The starting design is a helical minibinder of 94 residues, set against a bacterial ASCH domain-containing protein.

Starting design: MKAEKVVKLLEEDDHETVFQLLSDRDNFLEIIKELGEAGKFESIVQIIDLFYDSASDDEYILKIVKQMEEIFKNTNNKLLLSVVEYMLKELQSN

Target: MGQWLLVRQKSTGKAEPEKIYKGVGAMKAITIREPWASMIADGKKMIEVRTWKTRHRGKLLLCAGKRKPGPLAGLAFAVADLADVRPLRPTDRNKTGGIFIPGAYAWVLSNIKKIQPFPARGWPGIFDHPIN

A model of the two together, with the target as the first chain:
Amino acid sequence: MGQWLLVRQKSTGKAEPEKIYKGVGAMKAITIREPWASMIADGKKMIEVRTWKTRHRGKLLLCAGKRKPGPLAGLAFAVADLADVRPLRPTDRNKTGGIFIPGAYAWVLSNIKKIQPFPARGWPGIFDHPIN
Amino acid sequence: MKAEKVVKLLEEDDHETVFQLLSDRDNFLEIIKELGEAGKFESIVQIIDLFYDSASDDEYILKIVKQMEEIFKNTNNKLLLSVVEYMLKELQSN
Repeated sequence: MGQWLLVRQKSTGKAEPEKIYKGVGAMKAITIREPWASMIADGKKMIEVRTWKTRHRGKLLLCAGKRKPGPLAGLAFAVADLADVRPLRPTDRNKTGGIFIPGAYAWVLSNIKKIQPFPARGWPGIFDHPIN
Repeated sequence: MKAEKVVKLLEEDDHETVFQLLSDRDNFLEIIKELGEAGKFESIVQIIDLFYDSASDDEYILKIVKQMEEIFKNTNNKLLLSVVEYMLKELQSN
């Protein structure tokens, strides 16, 4: 897991190294729009729905998008394990928050752990977020 | 072909490079046209979905989805039409 917040501080005179944790000091992240982000944080949604898949498994930083208003908008709010990416099933609706799109993938999240929310710029797709 | 490069980058999870390639409007339209001509509608849906999930207040995503609707309004691909309709409703609701 690493000390994923350690490299942020660079203006205090005893600065941590700036942009230095290439890949090694980064966590994969995704951006989830409200209200779906809040549903995940509340334990009402544990399957994210995407039409694309990834080979990534393991730790995933969850960021809430800014486009829709909501209590988590613009914030990284949780870390989860991306346990599986598989074809979406109609029976997944009780775990997706009601979303079903034929041909989409179920991104199965486990061990969802809320964190102290912090501002995070979201990016399209899966991206590397520094974990200083 | 640019379209093949984008498909490969998607398979490699290199979404930042895909985003950069598609930020050039002429490349975007050409790639989408190539994918449509090749019948790669699932890839087109994946590209739209990739941009839809952005945390940005960038109206560019809305413009892209509207252009996709125009490009493919005569297609009979139900998945593509369903995804575009869903995204327009979500992007235009507050």

Nothing here has been tested for binding, and every structure and effect comes from computational prediction.

The binder sits mainly on target loops. Along its helix 4, Val45, Gln46, Asp49 and Leu50 cover target Thr51 and Trp52, while Tyr52 hydrogen-bonds to target Arg33 and Asp53 pairs with target Arg50. From helix 2, His15 and Phe19 reach the target loop running from Pro124 to Ile126. At the edges, binder Asp13 and Ser93 hydrogen-bond to target Thr54 and Lys68, respectively.

## Variant 1: Leu91Trp

With the starting design as the baseline, Leu91Trp lowers predicted affinity. The leucine, in helix 6, only grazes target Arg67, and with tryptophan the binder cannot be placed reliably. The bulky ring may be hard to accommodate, though so faint an original contact explains little.

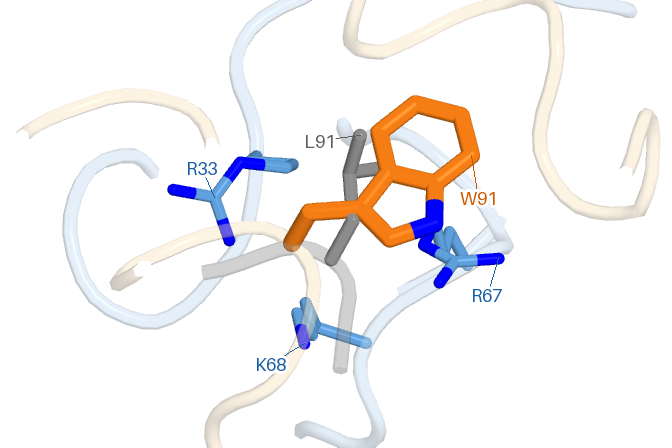
Leu91Trp near target Arg33, Arg67 and Lys68, with the old side chain gray, the new one orange and target residues blue. The close-ups each come from a single predicted structure, whose polar contacts are dashed; the description keeps to bonds found in a majority of the models.

## Variant 2: Asp53Tyr + Leu79Trp + Glu90Asp + Leu91Asp

The predicted call on this set is essentially no change in binding. Position 53 trades its salt bridge with target Arg50 for contact with Arg33, and binder Trp79 only brushes target Pro102 and Gly103. The new Asp90 and Asp91 form salt bridges with target Arg33 and Arg67, respectively. These may offset the lost pair, but the individual effects cannot be separated.

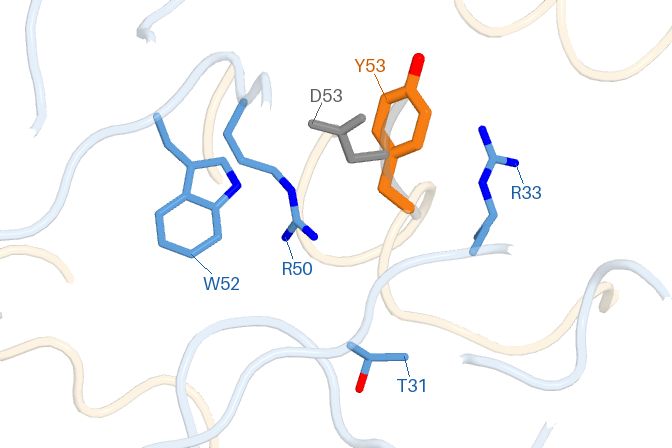
Asp53Tyr with target Thr31, Arg33, Arg50 and Trp52.

## Variant 3: Tyr52Met

Tyr52Met is binding-neutral in the model. The tyrosine lies against target Arg33 and hydrogen-bonds to it, whereas methionine finds no lasting partner and the binder repositions. The tyrosine's contacts therefore seem dispensable at this stage, and the starting design stays.

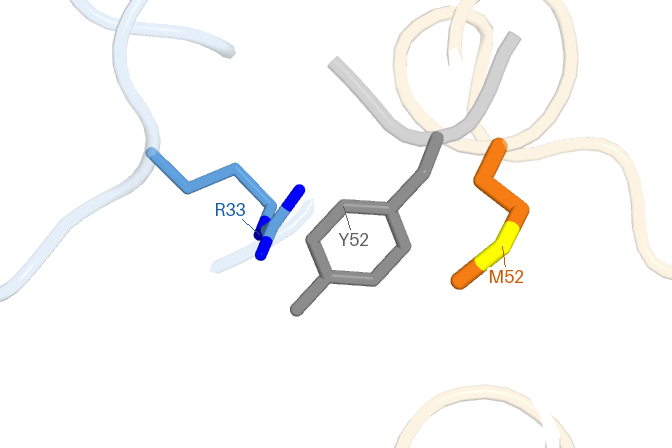
Tyr52Met beside target Arg33.

## Variant 4: Asp13Lys

Against the starting design, Asp13Lys sharply lowers predicted affinity. The loop aspartate hydrogen-bonds to target Thr54, while the lysine variant has no dependable bound arrangement. Target Lys53 and Arg55 flank that threonine, so a positive charge here is plausibly repelled.

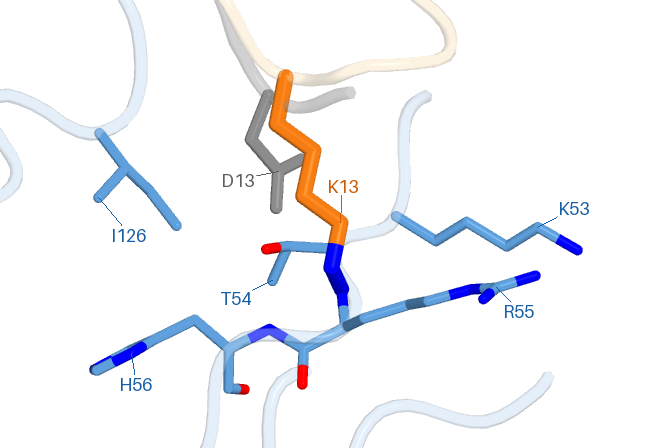
Asp13Lys near target Lys53, Thr54, Arg55 and His56.

## Variant 5: Asp49Ser

For Asp49Ser, the prediction is reduced binding. The aspartate hydrogen-bonds to both the backbone and side chain of target Thr51 and rests against Trp52. Serine leaves the binder's placement uncertain, perhaps because its short side chain cannot span the same bonds.

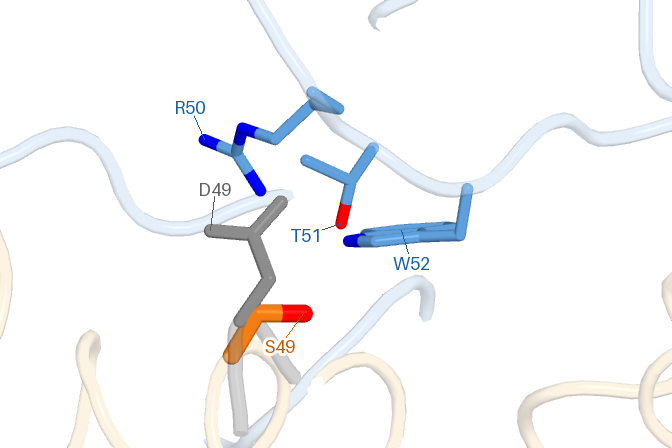
Asp49Ser laid onto the earlier design's pose, with target Arg50, Thr51 and Trp52.

## Variant 6: Asp49Tyr

Asp49Tyr is a predicted loss for binding, again without a trustworthy docked structure. Tyrosine has ample reach, but its ring probably fits poorly where the compact carboxylate meets target Thr51.

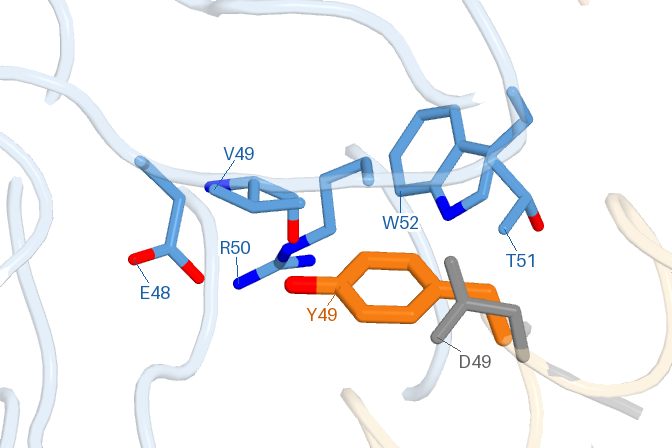
Asp49Tyr laid onto the earlier design's pose, near target Glu48, Arg50, Thr51 and Trp52.

## Variant 7: Asp49Thr

Relative to the starting design, Asp49Thr lowers computed affinity and leaves the complex poorly defined. Small, aromatic and branched hydroxyl-bearing residues all fall short here, which suggests that target Thr51 favors aspartate's particular shape and charge.

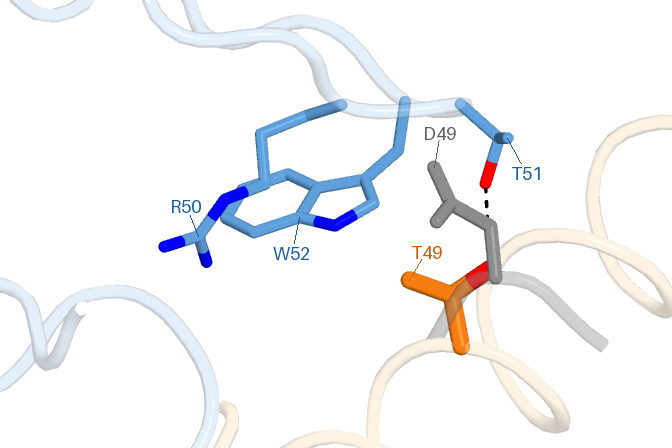
Asp49Thr beside target Arg50, Thr51 and Trp52.

## Variant 8: His15Phe + Ser54Pro + Glu90Tyr + Ser93Asn

The model's call on this combination is little change in binding. Phenylalanine keeps histidine's contacts with target Trp52 and Gly125 but cannot hydrogen-bond to the Ile126 backbone. The other new residues make no persistent target contact, the binder moves, and its Asp13 lets go of target Thr54. The contacts do not explain why these losses cost so little. The starting design is kept.

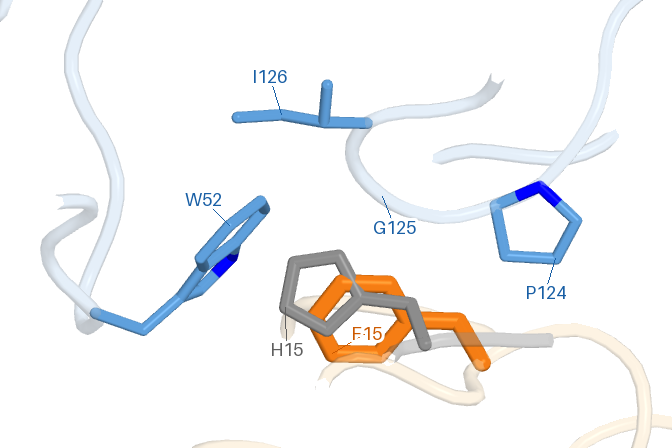
His15Phe with target Trp52, Pro124, Gly125 and Ile126.

## Variant 9: Ile61Leu

Ile61Leu is a large predicted gain for binding and becomes the best design so far. The isoleucine, in helix 5, has no regular target partner, but leucine lies against target Arg67. Binder Tyr52 also reaches Arg67, Phe19 meets target Trp123, and Phe51 replaces Leu50 against target Pro124. Moving the side-chain branch one carbon outward may let the helices settle differently, improving the fit well beyond the substituted site.

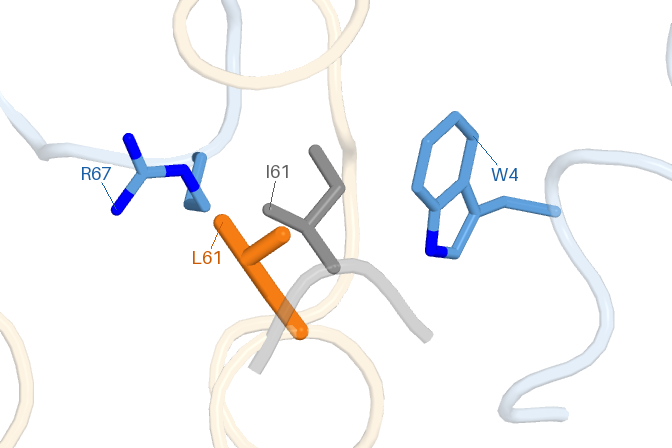
Ile61Leu, with the old binder laid onto the new pose, near target Trp4 and Arg67.

## Variant 10: Leu50Glu

With the Ile61Leu design as the baseline, Leu50Glu lowers predicted affinity. The leucine touches target Trp52 and shares a backbone hydrogen bond with Gly125. Glutamate contacts both, plus Pro124, but lacks that bond. Binder Phe51 leaves target Pro124, Asp53 loses target Ile32 and the Arg33 backbone, and Glu16 comes close to the like-charged target Asp128. The cost may lie in these surrounding changes.

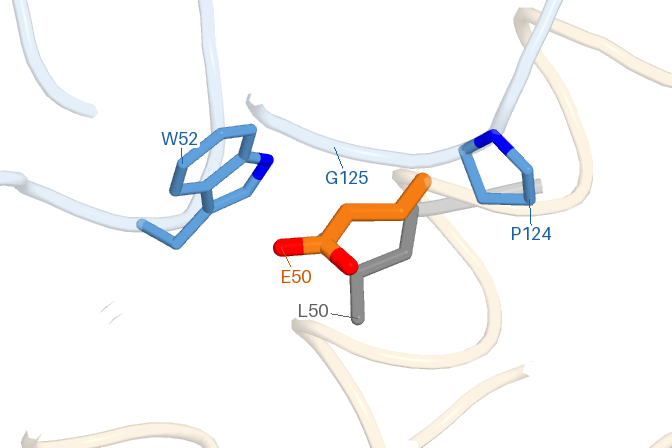
Leu50Glu with target Trp52, Pro124 and Gly125.

## Variant 11: Leu79Asn

The prediction for Leu79Asn is greatly reduced binding. Both side chains reach target Gly103 from helix 6, but the binder shifts and its Tyr52 detaches from target Arg33 and Arg67. New contacts from binder Asp53, Ser82 and Val83 do not compensate. A large nonpolar residue here may help hold the binder in position, consistent with tryptophan being tolerated in variant 2.

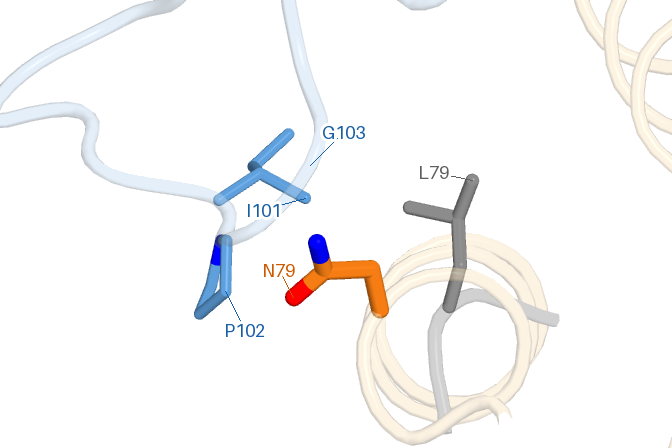
Leu79Asn near target Ile101, Pro102 and Gly103.

## Variant 12: His15Phe + Phe19Glu + Ala55Asn + Leu79Asn

This combination is a large predicted loss for binding. Binder Phe15 lacks the hydrogen bond to target Ile126, Glu19 sets a charge against the nonpolar target Trp123 and Pro124, and Asn55 only skims the surface. Binder Tyr52 and Asp53 also lose contacts. Leu79Asn is very costly alone, so the result says little about the other substitutions.

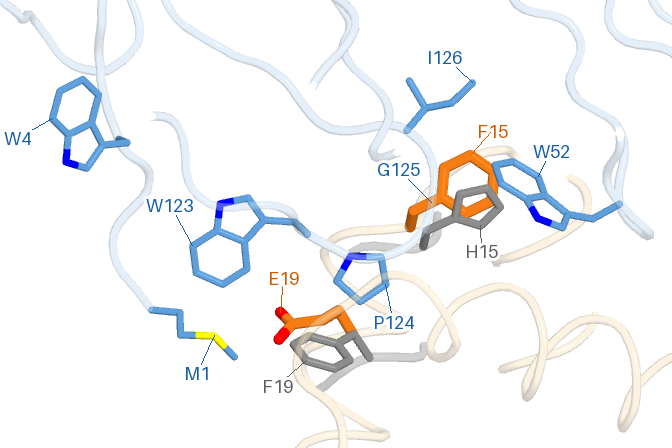
His15Phe and Phe19Glu with target Trp52 and Trp123 through Ile126.

## Variant 13: Gln46Leu

Compared with the best design so far, Gln46Leu strongly lowers predicted affinity. Both residues lie against target Trp52, and the visible loss is elsewhere, in a salt bridge between binder Asp58 and target Lys68. The local contacts do not account for the drop, but a more hydrophobic neighbor for tryptophan is not automatically a better one.

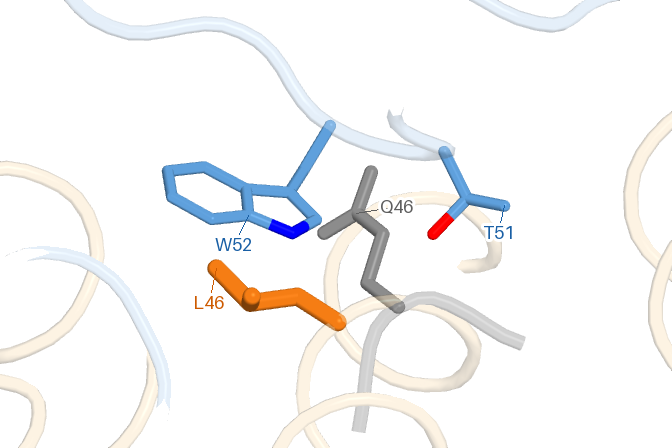
Gln46Leu beside target Thr51 and Trp52.

## Variant 14: Arg25Gln

The computed call on Arg25Gln is much weaker binding. Neither residue, in helix 3, keeps in touch with the target, although binder Phe19 loses target Trp123. An indirect effect on the binder's shape or charge is possible, but the contacts leave the cause open.

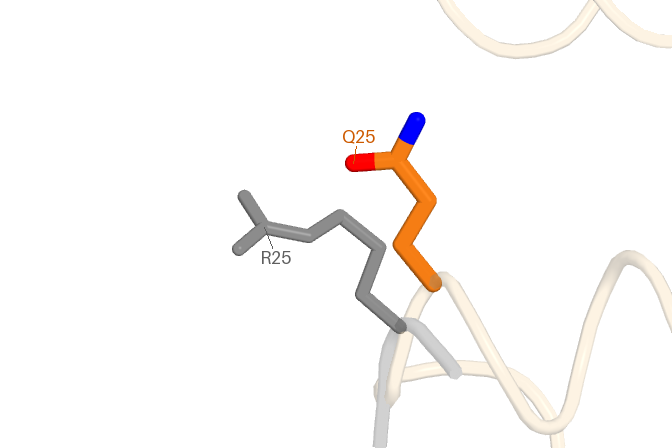
Arg25Gln, with the old binder laid onto the new pose and no target residue close enough to draw.

## Variant 15: Ser23Gly

Ser23Gly is a predicted gain for binding and is carried forward with Ile61Leu. Neither residue holds a consistent target contact. Binder Leu50 gains packing against target Gly125, while Phe19 again leaves target Trp123, so that separation need not be harmful. Glycine allows backbone angles that serine disfavors, which may ease the loop between helices 2 and 3.

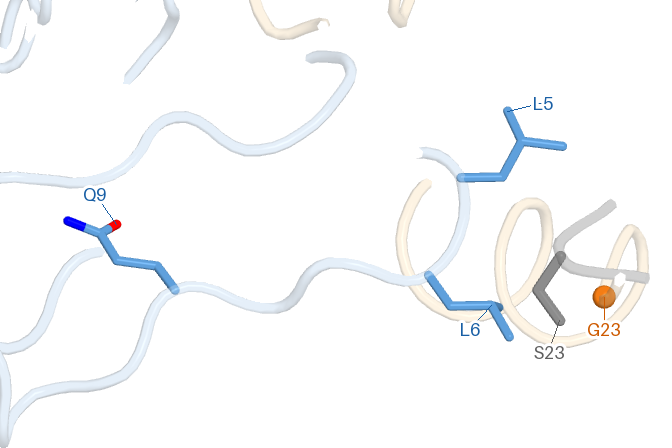
Ser23Gly near target Leu5, Leu6 and Gln9.

## Variant 16: Asp53Gln

Against the best design so far, Asp53Gln greatly lowers predicted affinity. By now the aspartate nestles against target Thr31 and Ile32, hydrogen-bonds to the Arg33 backbone, and forms salt bridges with Arg33 and Arg50, despite the nearby Glu48. Glutamine merely touches Arg50, and binder Leu50 loses target Gly125. A negative charge seems important between these arginines in this arrangement. Variant 2 tolerates tyrosine, but in an earlier pose and with another aspartate near Arg33.

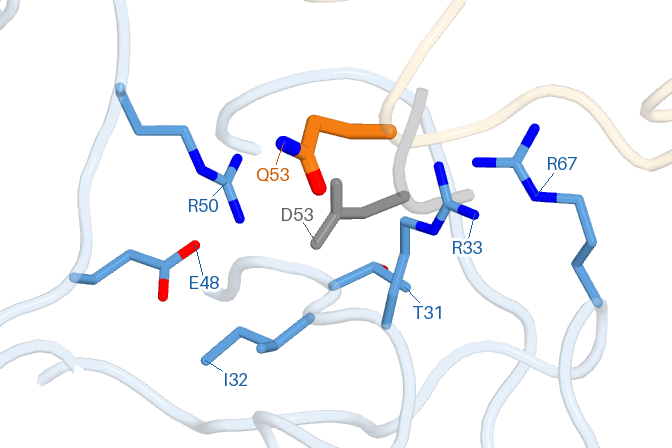
Asp53Gln among target Thr31, Ile32, Arg33, Glu48 and Arg50.

## Variant 17: Glu16Ala + Leu50Glu + Ser54Ala + Ser56Asp

The prediction for this set is greatly enhanced binding, and all of it is kept. Binder Ala16 fits against target Ile20 and Lys22, where glutamate only grazed Trp123. Binder Glu50 spans target Trp52, Pro124 and Gly125, Ala54 stays on Thr31 and Trp123 while trading Gly122 for Pro124, and Asp56 lightly touches Arg67 and Arg121. Binder Thr17, Asp24 and Tyr60 gain target Lys22, Trp4 and Leu5, respectively, although His15 loses its hydrogen bond and Phe51 leaves target Pro124.

Leu50Glu is unfavorable alone, so context matters. Removing binder Glu16 may relieve the repulsion seen in variant 10, but no single substitution can be credited.

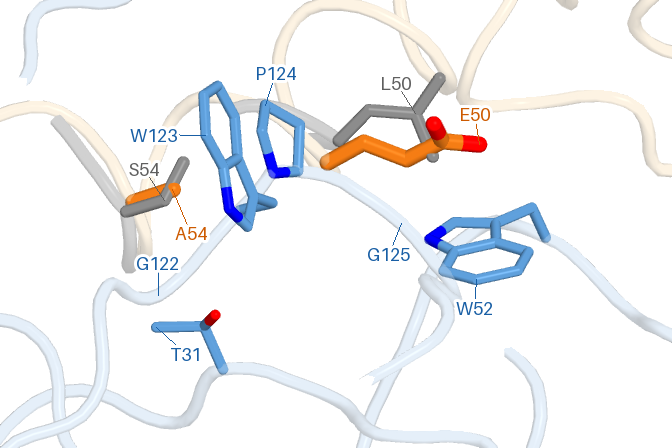
Ser54Ala and Leu50Glu with target Thr31, Trp52 and Gly122 through Gly125.

## What this target wants

The best design overall carries Glu16Ala + Ser23Gly + Leu50Glu + Ser54Ala + Ser56Asp + Ile61Leu. It is predicted to bind far better than the start, with a confidently modelled interface.

Final design: MKAEKVVKLLEEDDHATVFQLLGDRDNFLEIIKELGEAGKFESIVQIIDEFYDAADDDEYLLKIVKQMEEIFKNTNNKLLLSVVEYMLKELQSN

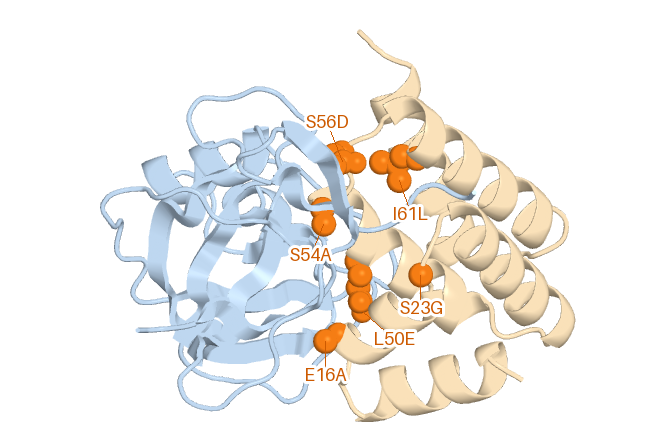
The final complex, with the target pale blue, the binder pale orange and side chains that differ from the start as orange spheres.

The predictions favor an interface centered on binder helix 4, with Asp49 bonding to target Thr51, Gln46 beside target Trp52, and Asp53 between target Arg33 and Arg50. Around this core, they favor aspartate at binder position 13, leucine at 61 against target Arg67, a large nonpolar residue at 79, and glycine at 23. Binder Arg25 is also worth keeping. In the final model, Gly23 and Arg25 hydrogen-bond to target Leu5 and Gln3, and binder Phe19, Phe28, Phe51 and Tyr60 gather around Leu5. Alanines at 16 and 54 and acids at 50 and 56 are supported only as a group.

The predictions argue against lysine at binder position 13, glutamine at 25 or 53, leucine at 46, hydroxyl-bearing replacements at 49, asparagine at 79, tryptophan at 91, and glutamate at 50 on its own.